The starting design is a nanobody set against an excisionase family DNA binding protein from Rhodobacterales.

Target: MEQFDDMLTPREWCKKLQKSGAIISERALRTKAREHGQFYALGRAMMLSADHVEKLLTLDAANSKRAD

Starting design: EVQLVESGGGLVQPGGSLRLSCAASGVTSRVNIMGWFRQAPGKGREFVATHQRFLDRYRTNYADSVKGRFTISRDNAGNSVYLQMNSLRAEDTAVYYCLFRLLTFAPSPSEYEYWGQGTQVTVSS

Predicted complex (target, then binder):
Amino acid sequence: MEQFDDMLTPREWCKKLQKSGAIISERALRTKAREHGQFYALGRAMMLSADHVEKLLTLDAANSKRAD
Amino acid sequence: EVQLVESGGGLVQPGGSLRLSCAASGVTSRVNIMGWFRQAPGKGREFVATHQRFLDRYRTNYADSVKGRFTISRDNAGNSVYLQMNSLRAEDTAVYYCLFRLLTFAPSPSEYEYWGQGTQVTVSS
Repeated sequence: MEQFDDMLTPREWCKKLQKSGAIISERALRTKAREHGQFYALGRAMMLSADHVEKLLTLDAANSKRAD
Repeated sequence: EVQLVESGGGLVQPGGSLRLSCAASGVTSRVNIMGWFRQAPGKGREFVATHQRFLDRYRTNYADSVKGRFTISRDNAGNSVYLQMNSLRAEDTAVYYCLFRLLTFAPSPSEYEYWGQGTQVTVSS
């Protein structure tokens, strides 16, 4: 079995996630990726693997409080 | 709106087995967590097991107290979650609650959590 790296831009990730029923802001994704260092830089582009995106969603859920 | 219905609880002798089911309706996301928590009388709600789905990827996590005895799984559609409980012990007695949680960057993740009404599991000789 071979697993390809899903290296997509934040915009491409947002489109893919939206088709799967998850609505996630591109701005929020970029901000969270920078805050937690979960991205690769390719020239001037930010690229995210599936591992990056999954970790960001999981870390944010774990770190979010019941904020009122 | 997501609604959760648990079933499969009951009375069982120590060493016995039960299978809990939780059917979710209104689910449209393939990016979520489903799982089981339990609460014994007079105690807080305790993590049991989760099944995290990220598109075509999944991960399971278990509380140390249930590892090797409990198995969490989902049906092919991903809208129902199951907890196979083997080698049950008296300390497993609790109300078991199904959890559904959307994975998102919301400021308040509790706005994306849904809980079932619970199903009683009693392990007694």

Both chains are numbered sequentially, without an antibody numbering scheme. The binder's CDR1 lies along the target's S20, G21 and A22. In CDR2, F54 fills a hydrophobic patch while R57 and R59 pair with acidic target residues. In CDR3, F105 covers a neighbouring patch.

Nothing here is measured in a lab: every structure is computed, and every effect is called from a model's assessment of the interface. All mutations are in the binder, each trial being made on and compared with the current lead, the best design so far.

## Trial 1: Q52R

Q52 in CDR2 hydrogen-bonds to target E54 and T58. In what direction, if any, would Q52R move binding?

Prediction: No direction; it stays about level. Arginine touches both residues and forms a salt bridge with E54, perhaps just replacing the value of the hydrogen bonds. The starting design remains the lead.

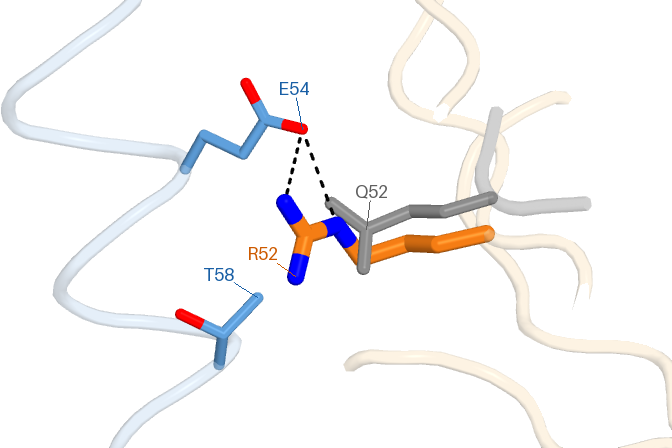
Q52R beside target E54 and T58, with the old side chain gray, the new one orange and target residues blue. Here and below, any dashes link polar atoms that lie close in one sampled model; a bond that most other predictions lack is treated as absent in the text.

## Trial 2: V31P

V31 in CDR1 rests against target A22. Is binding lower or higher after V31P?

Prediction: Much lower. No reliable pose emerges, and the mutation is dropped. Proline restricts the backbone and may distort the loop.

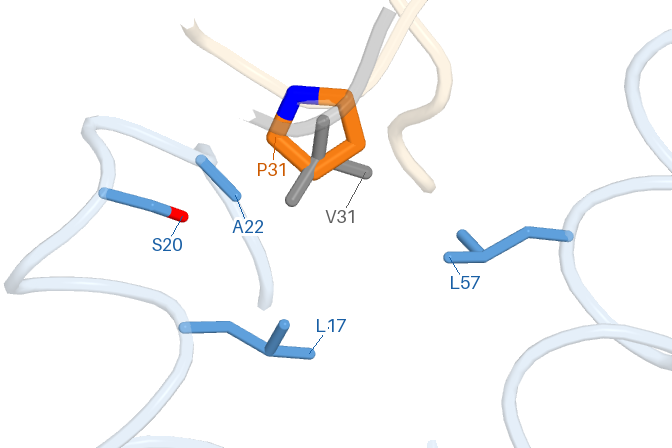
V31P with target L17, S20, A22 and L57.

## Trial 3: R30K

R30 in CDR1 lies against target S20, making a backbone-to-backbone hydrogen bond and an additional one. Is R30K a stronger binder, a weaker binder, or no change?

Prediction: Stronger binder, and the new lead. Lysine keeps the packing and the backbone bond but loses the other, which therefore seems dispensable. The contacts do not explain the gain.

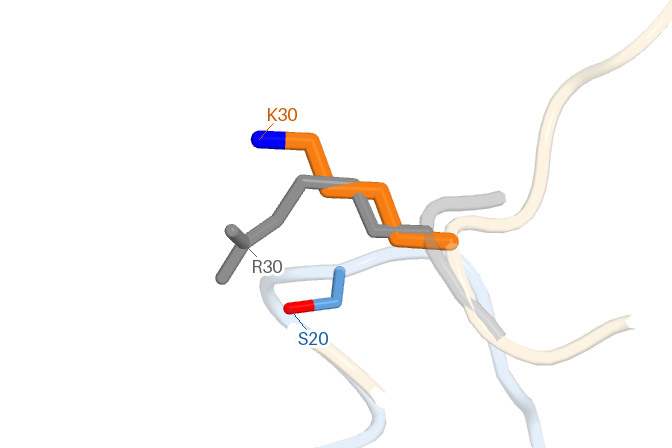
R30K beside target S20.

## Trial 4: S29N

S29 in CDR1 touches target G21. How does S29N affect recognition of the target?

Prediction: Recognition looks essentially the same. Asparagine adds a hydrogen bond to the G21 backbone, apparently worth little here. The lead is unchanged.

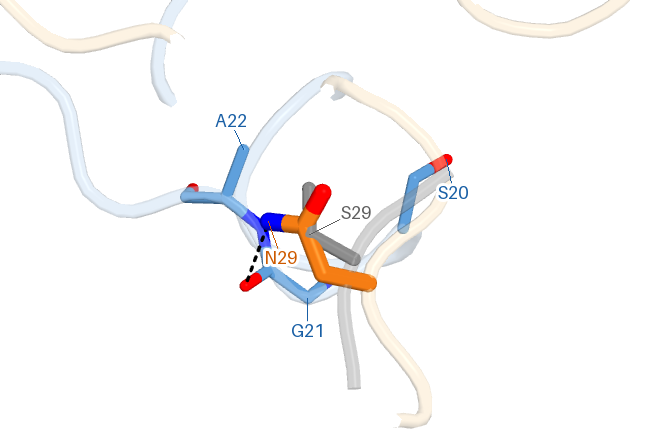
S29N with target S20, G21 and A22.

## Trial 5: R101W

R101 in CDR3 contacts target A61 and K65. Should R101W go into affinity maturation?

Prediction: No; it seems to undermine binding. Tryptophan keeps both contacts and adds target S64, but binder R57 loses its packing against target D51. The bulky ring may shift the fit.

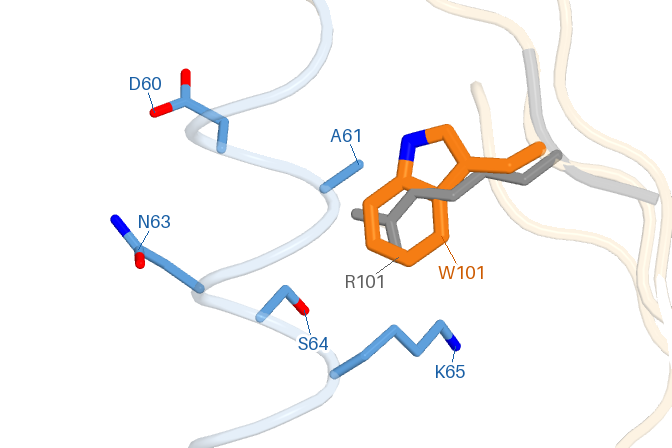
R101W near target A61, S64 and K65.

## Trial 6: Y112K

Y112 in CDR3 has no stable contact with the target. Which way, if any, would Y112K move binding?

Prediction: Downward, so the lead stays. Lysine only grazes target D60 and S64, which leaves the loss unexplained.

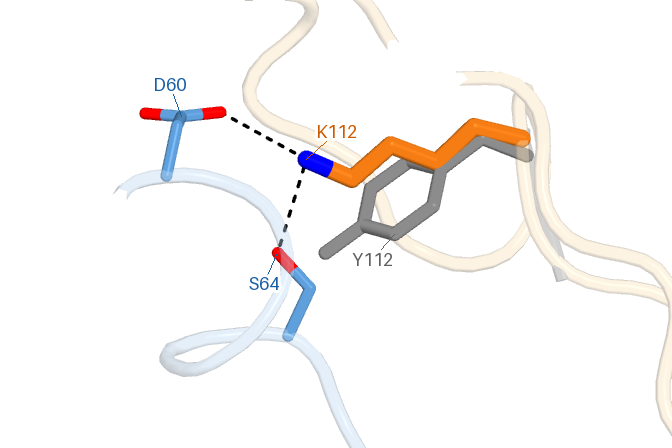
Y112K with target D60 and S64.

## Trial 7: S29N, Q52R, Y112K

S29 touches target G21, Q52 hydrogen-bonds to target E54, and Y112 has no lasting partner. Is binding lower or higher with S29N, Q52R and Y112K together?

Prediction: Higher, and all three enter the lead. N29 bonds to the G21 backbone, R52 forms a salt bridge with E54 and touches target T58, and K112 brushes target A61. Binder R57 loses its packing against target D51. None helped when tried singly, so the gain may depend on the combination.

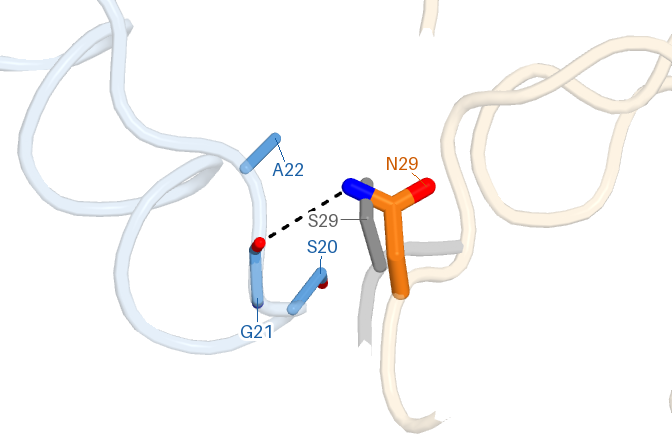
S29N with target S20, G21 and A22.

## Trial 8: F54M

F54 in CDR2 nestles among target W13, L17, A50, V53, E54 and L57. Where does F54M belong: stronger, weaker or unchanged?

Prediction: Much weaker, with no dependable pose, so F54 stays. Methionine is hydrophobic too, but its flexible chain probably cannot fill this patch as a flat ring does.

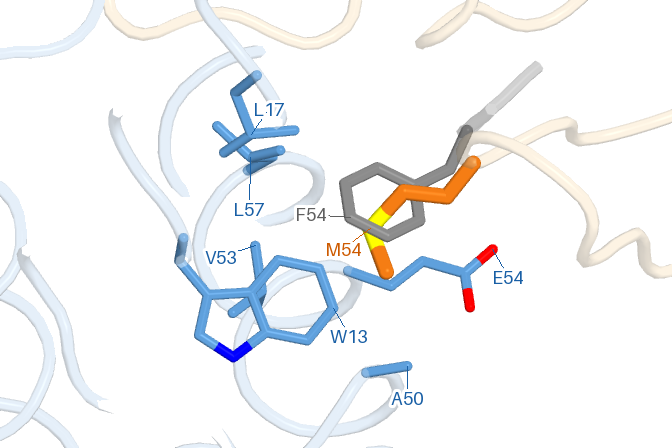
F54M among target W13, L17, A50, V53, E54 and L57.

## Trial 9: N29A, I33N, R57H

N29 bonds to target G21, and I33 in CDR1 makes no regular target contact. R57 touches target A50 and forms salt bridges with target D51 and E54. What do N29A, I33N and R57H do to recognition?

Prediction: Recognition suffers badly, and the set is dropped. The model cannot place the binder with confidence. Shorter, mostly uncharged histidine would be a poor partner for the acids, but the three effects cannot be separated.

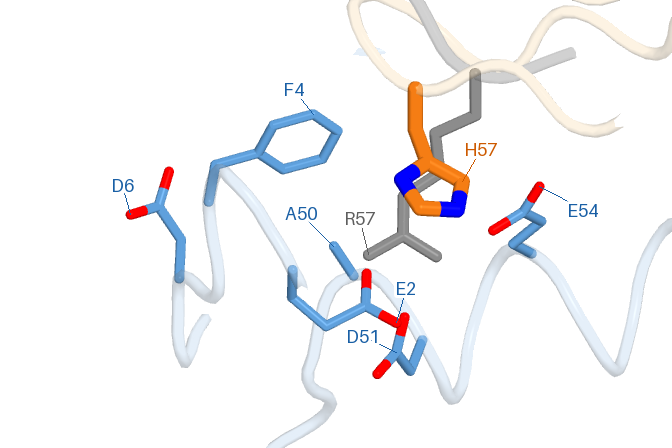
R57H near target A50, D51 and E54.

## Trial 10: R101G

In the current lead, R101 sits near target R66, another positive charge. Is R101G worth including in affinity maturation?

Prediction: No; it seems to undermine binding severely. Glycine removes the like-charge pairing but holds no target contact. Since tryptophan also does worse, arginine may support the loop in a way these contacts do not show.

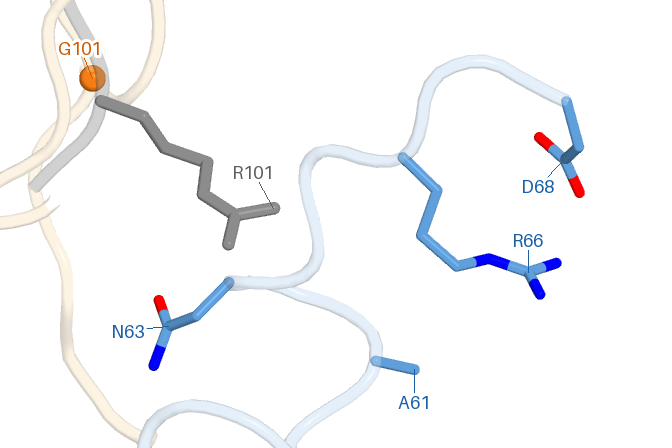
R101G with target A61, N63, R66 and D68.

## Trial 11: N29S

N29 touches target G21 and hydrogen-bonds to its backbone. In what direction, if any, would reverting it with N29S move binding?

Prediction: Downward, so N29 stays. Serine only skims target S20, G21 and A22. Asparagine's longer reach seems useful in this lead, although it made little difference in trial 4.

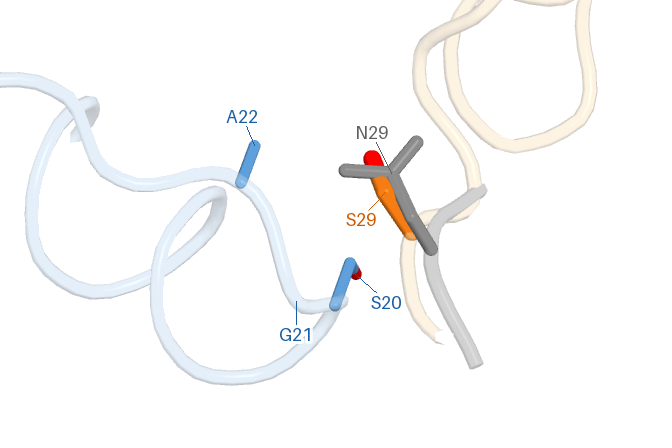
N29S with target S20, G21 and A22.

## Trial 12: K30Y, F54R, T104M

K30 holds target S20, F54 fills its hydrophobic patch, and T104 in CDR3 lightly touches target I23, I24 and L57. Is binding lower or higher after K30Y, F54R and T104M?

Prediction: Far lower, without a credible pose, and none is kept. Putting a charge into the hydrophobic patch is a plausible cause, though it is not isolated here.

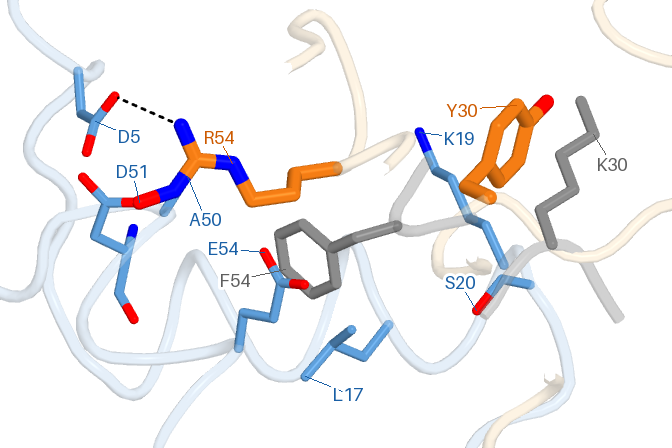
F54R and K30Y with target residues including L17, S20, A50 and E54.

## Trial 13: R53Q

R53 in CDR2 has no consistent target contact. Does R53Q count as stronger, weaker or no change?

Prediction: Stronger, and it joins the lead. Glutamine has no firm contact either, but binder L55 now reaches target K16. The benefit is probably indirect, perhaps from removing a charge in an arginine-rich loop.

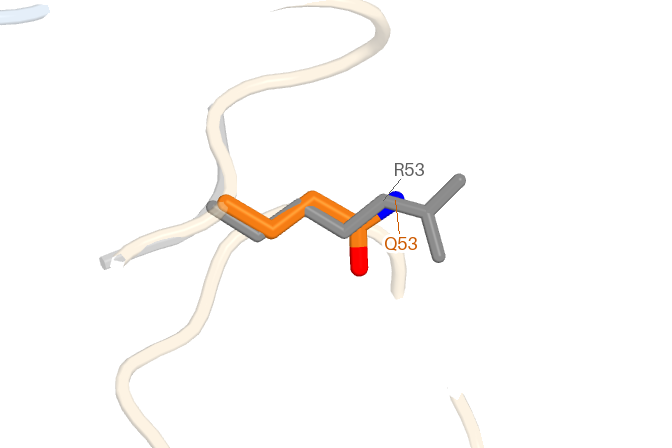
R53Q, with no target residue close enough to be drawn.

## Trial 14: T28N, N29S, R52Q

T28 in CDR1 grazes target S20 and G21, N29 bonds to G21, and R52 pairs with target E54 and touches T58. How is recognition affected by T28N, N29S and R52Q?

Prediction: Recognition suffers, and the lead stands. N28 and S29 only brush the target loop, while Q52 has just a hydrogen bond to E54. Losing the G21 bond and the salt bridge may both contribute.

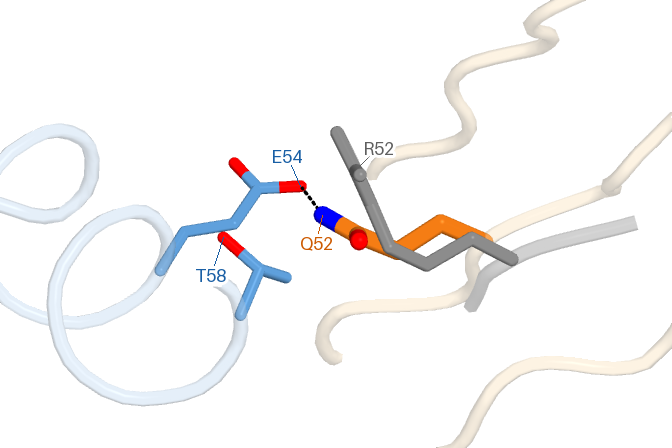
R52Q beside target E54 and T58.

## Trial 15: L103Y

L103 in CDR3 leans on target L57 and T58. Should affinity maturation take up L103Y?

Prediction: No; it seems to weaken binding greatly. Tyrosine keeps L57 but loses T58. Binder T104 and F105 gain contacts with target I23, and binder R59 with target E54. However, binder L55 leaves target K16, and binder R57 loses its bond to the target A50 backbone. The larger ring probably displaces the binder.

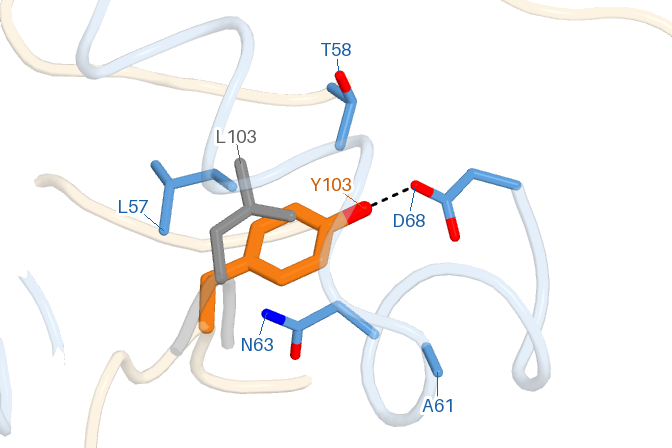
L103Y near target L57, T58 and A61.

## Trial 16: R52S

R52 lies against target E54 and T58, forming a salt bridge with E54. Which way, if any, would R52S move binding?

Prediction: Sharply downward, so R52 stays. Serine loses both contacts, and binder L103 also leaves T58. Binder R59 picks up a salt bridge to E54 without rescuing the design. Since glutamine and arginine were comparable in trial 1, reach may matter more than charge.

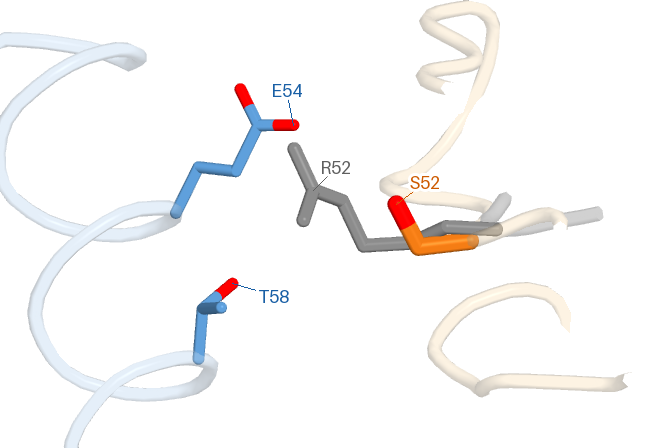
R52S beside target E54 and T58.

## Trial 17: F54Y, R101Q, F105I

F54 occupies its patch, R101 is near the like-charged target K65, and F105 contacts target I24, A28, L29, K32, L56, L57 and D60. Is binding lower or higher after F54Y, R101Q and F105I?

Prediction: Much lower, and all three are dropped. Y54 bonds to the target A50 backbone but loses target W13 and L17. Q101 makes only glancing contacts. I105 gains backbone bonds to target I23 and S25 but loses K32 and D60. Contacts shift elsewhere too. New hydrogen bonds seem not to repay the lost packing, though no single mutation can be blamed.

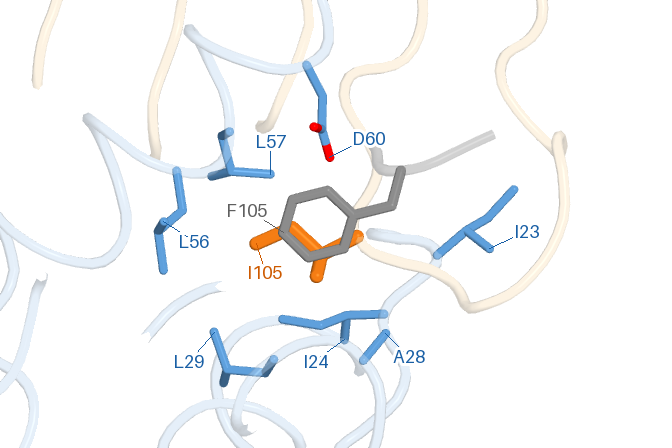
F105I among target I23, I24, A28, L29, L56, L57 and D60.

## Trial 18: T28S, F54I, R57Q

T28 skims target S20 and G21, F54 sits in its patch, and R57 engages target A50, D51 and E54. Do T28S, F54I and R57Q give a stronger binder, a weaker one, or no change?

Prediction: A far weaker binder with no trustworthy pose, so the lead stays. Losing the aromatic ring, the salt bridges or both could be responsible.

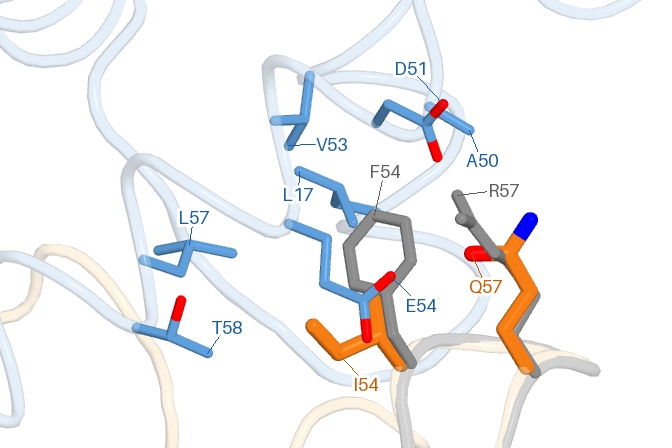
F54I and R57Q, laid onto the earlier design's pose, near target L17, A50, D51, E54 and L57.

## What the target wants

The best design comes from trial 13 and carries S29N, R30K, Q52R, R53Q and Y112K. It is predicted to bind far better than the start, with moderate confidence in the interface.

Final design: EVQLVESGGGLVQPGGSLRLSCAASGVTNKVNIMGWFRQAPGKGREFVATHRQFLDRYRTNYADSVKGRFTISRDNAGNSVYLQMNSLRAEDTAVYYCLFRLLTFAPSPSEKEYWGQGTQVTVSS

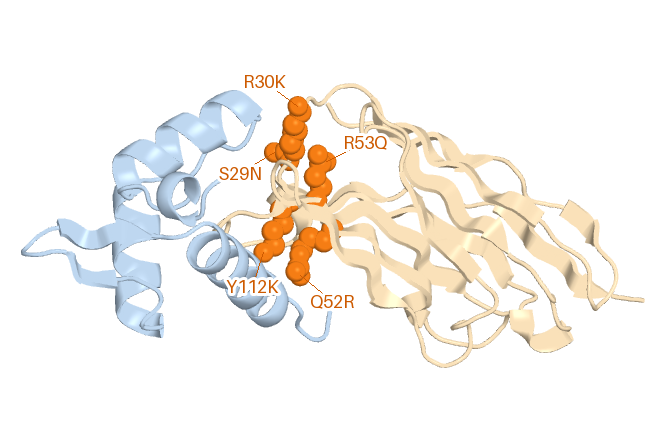
The final complex, with the target pale blue, the binder pale orange and side chains that differ from the start as orange spheres.

The predictions favor hydrophobic side chains over the target's helices: phenylalanine at binder 54 for target W13, L17 and V53, leucine at 103 for target L57 and T58, and phenylalanine at 105 for target I24, L29 and L56. They also favor long, positive side chains at binder 52 and 57, facing target D51 and E54. F105 and R57 change only alongside other mutations, so their individual importance is less certain.

Along the target's S20 to A22 loop, the preferred binder residues are N29 and K30, which bond to its backbone, and V31. Away from direct contact, glutamine beats arginine at 53, while K112 is supported only in combination.

The predictions argue against proline at binder 31, methionine at 54, tyrosine at 103, serine at 52, and glycine or tryptophan at 101. Added contacts alone are a poor guide, especially when they come at the cost of existing packing.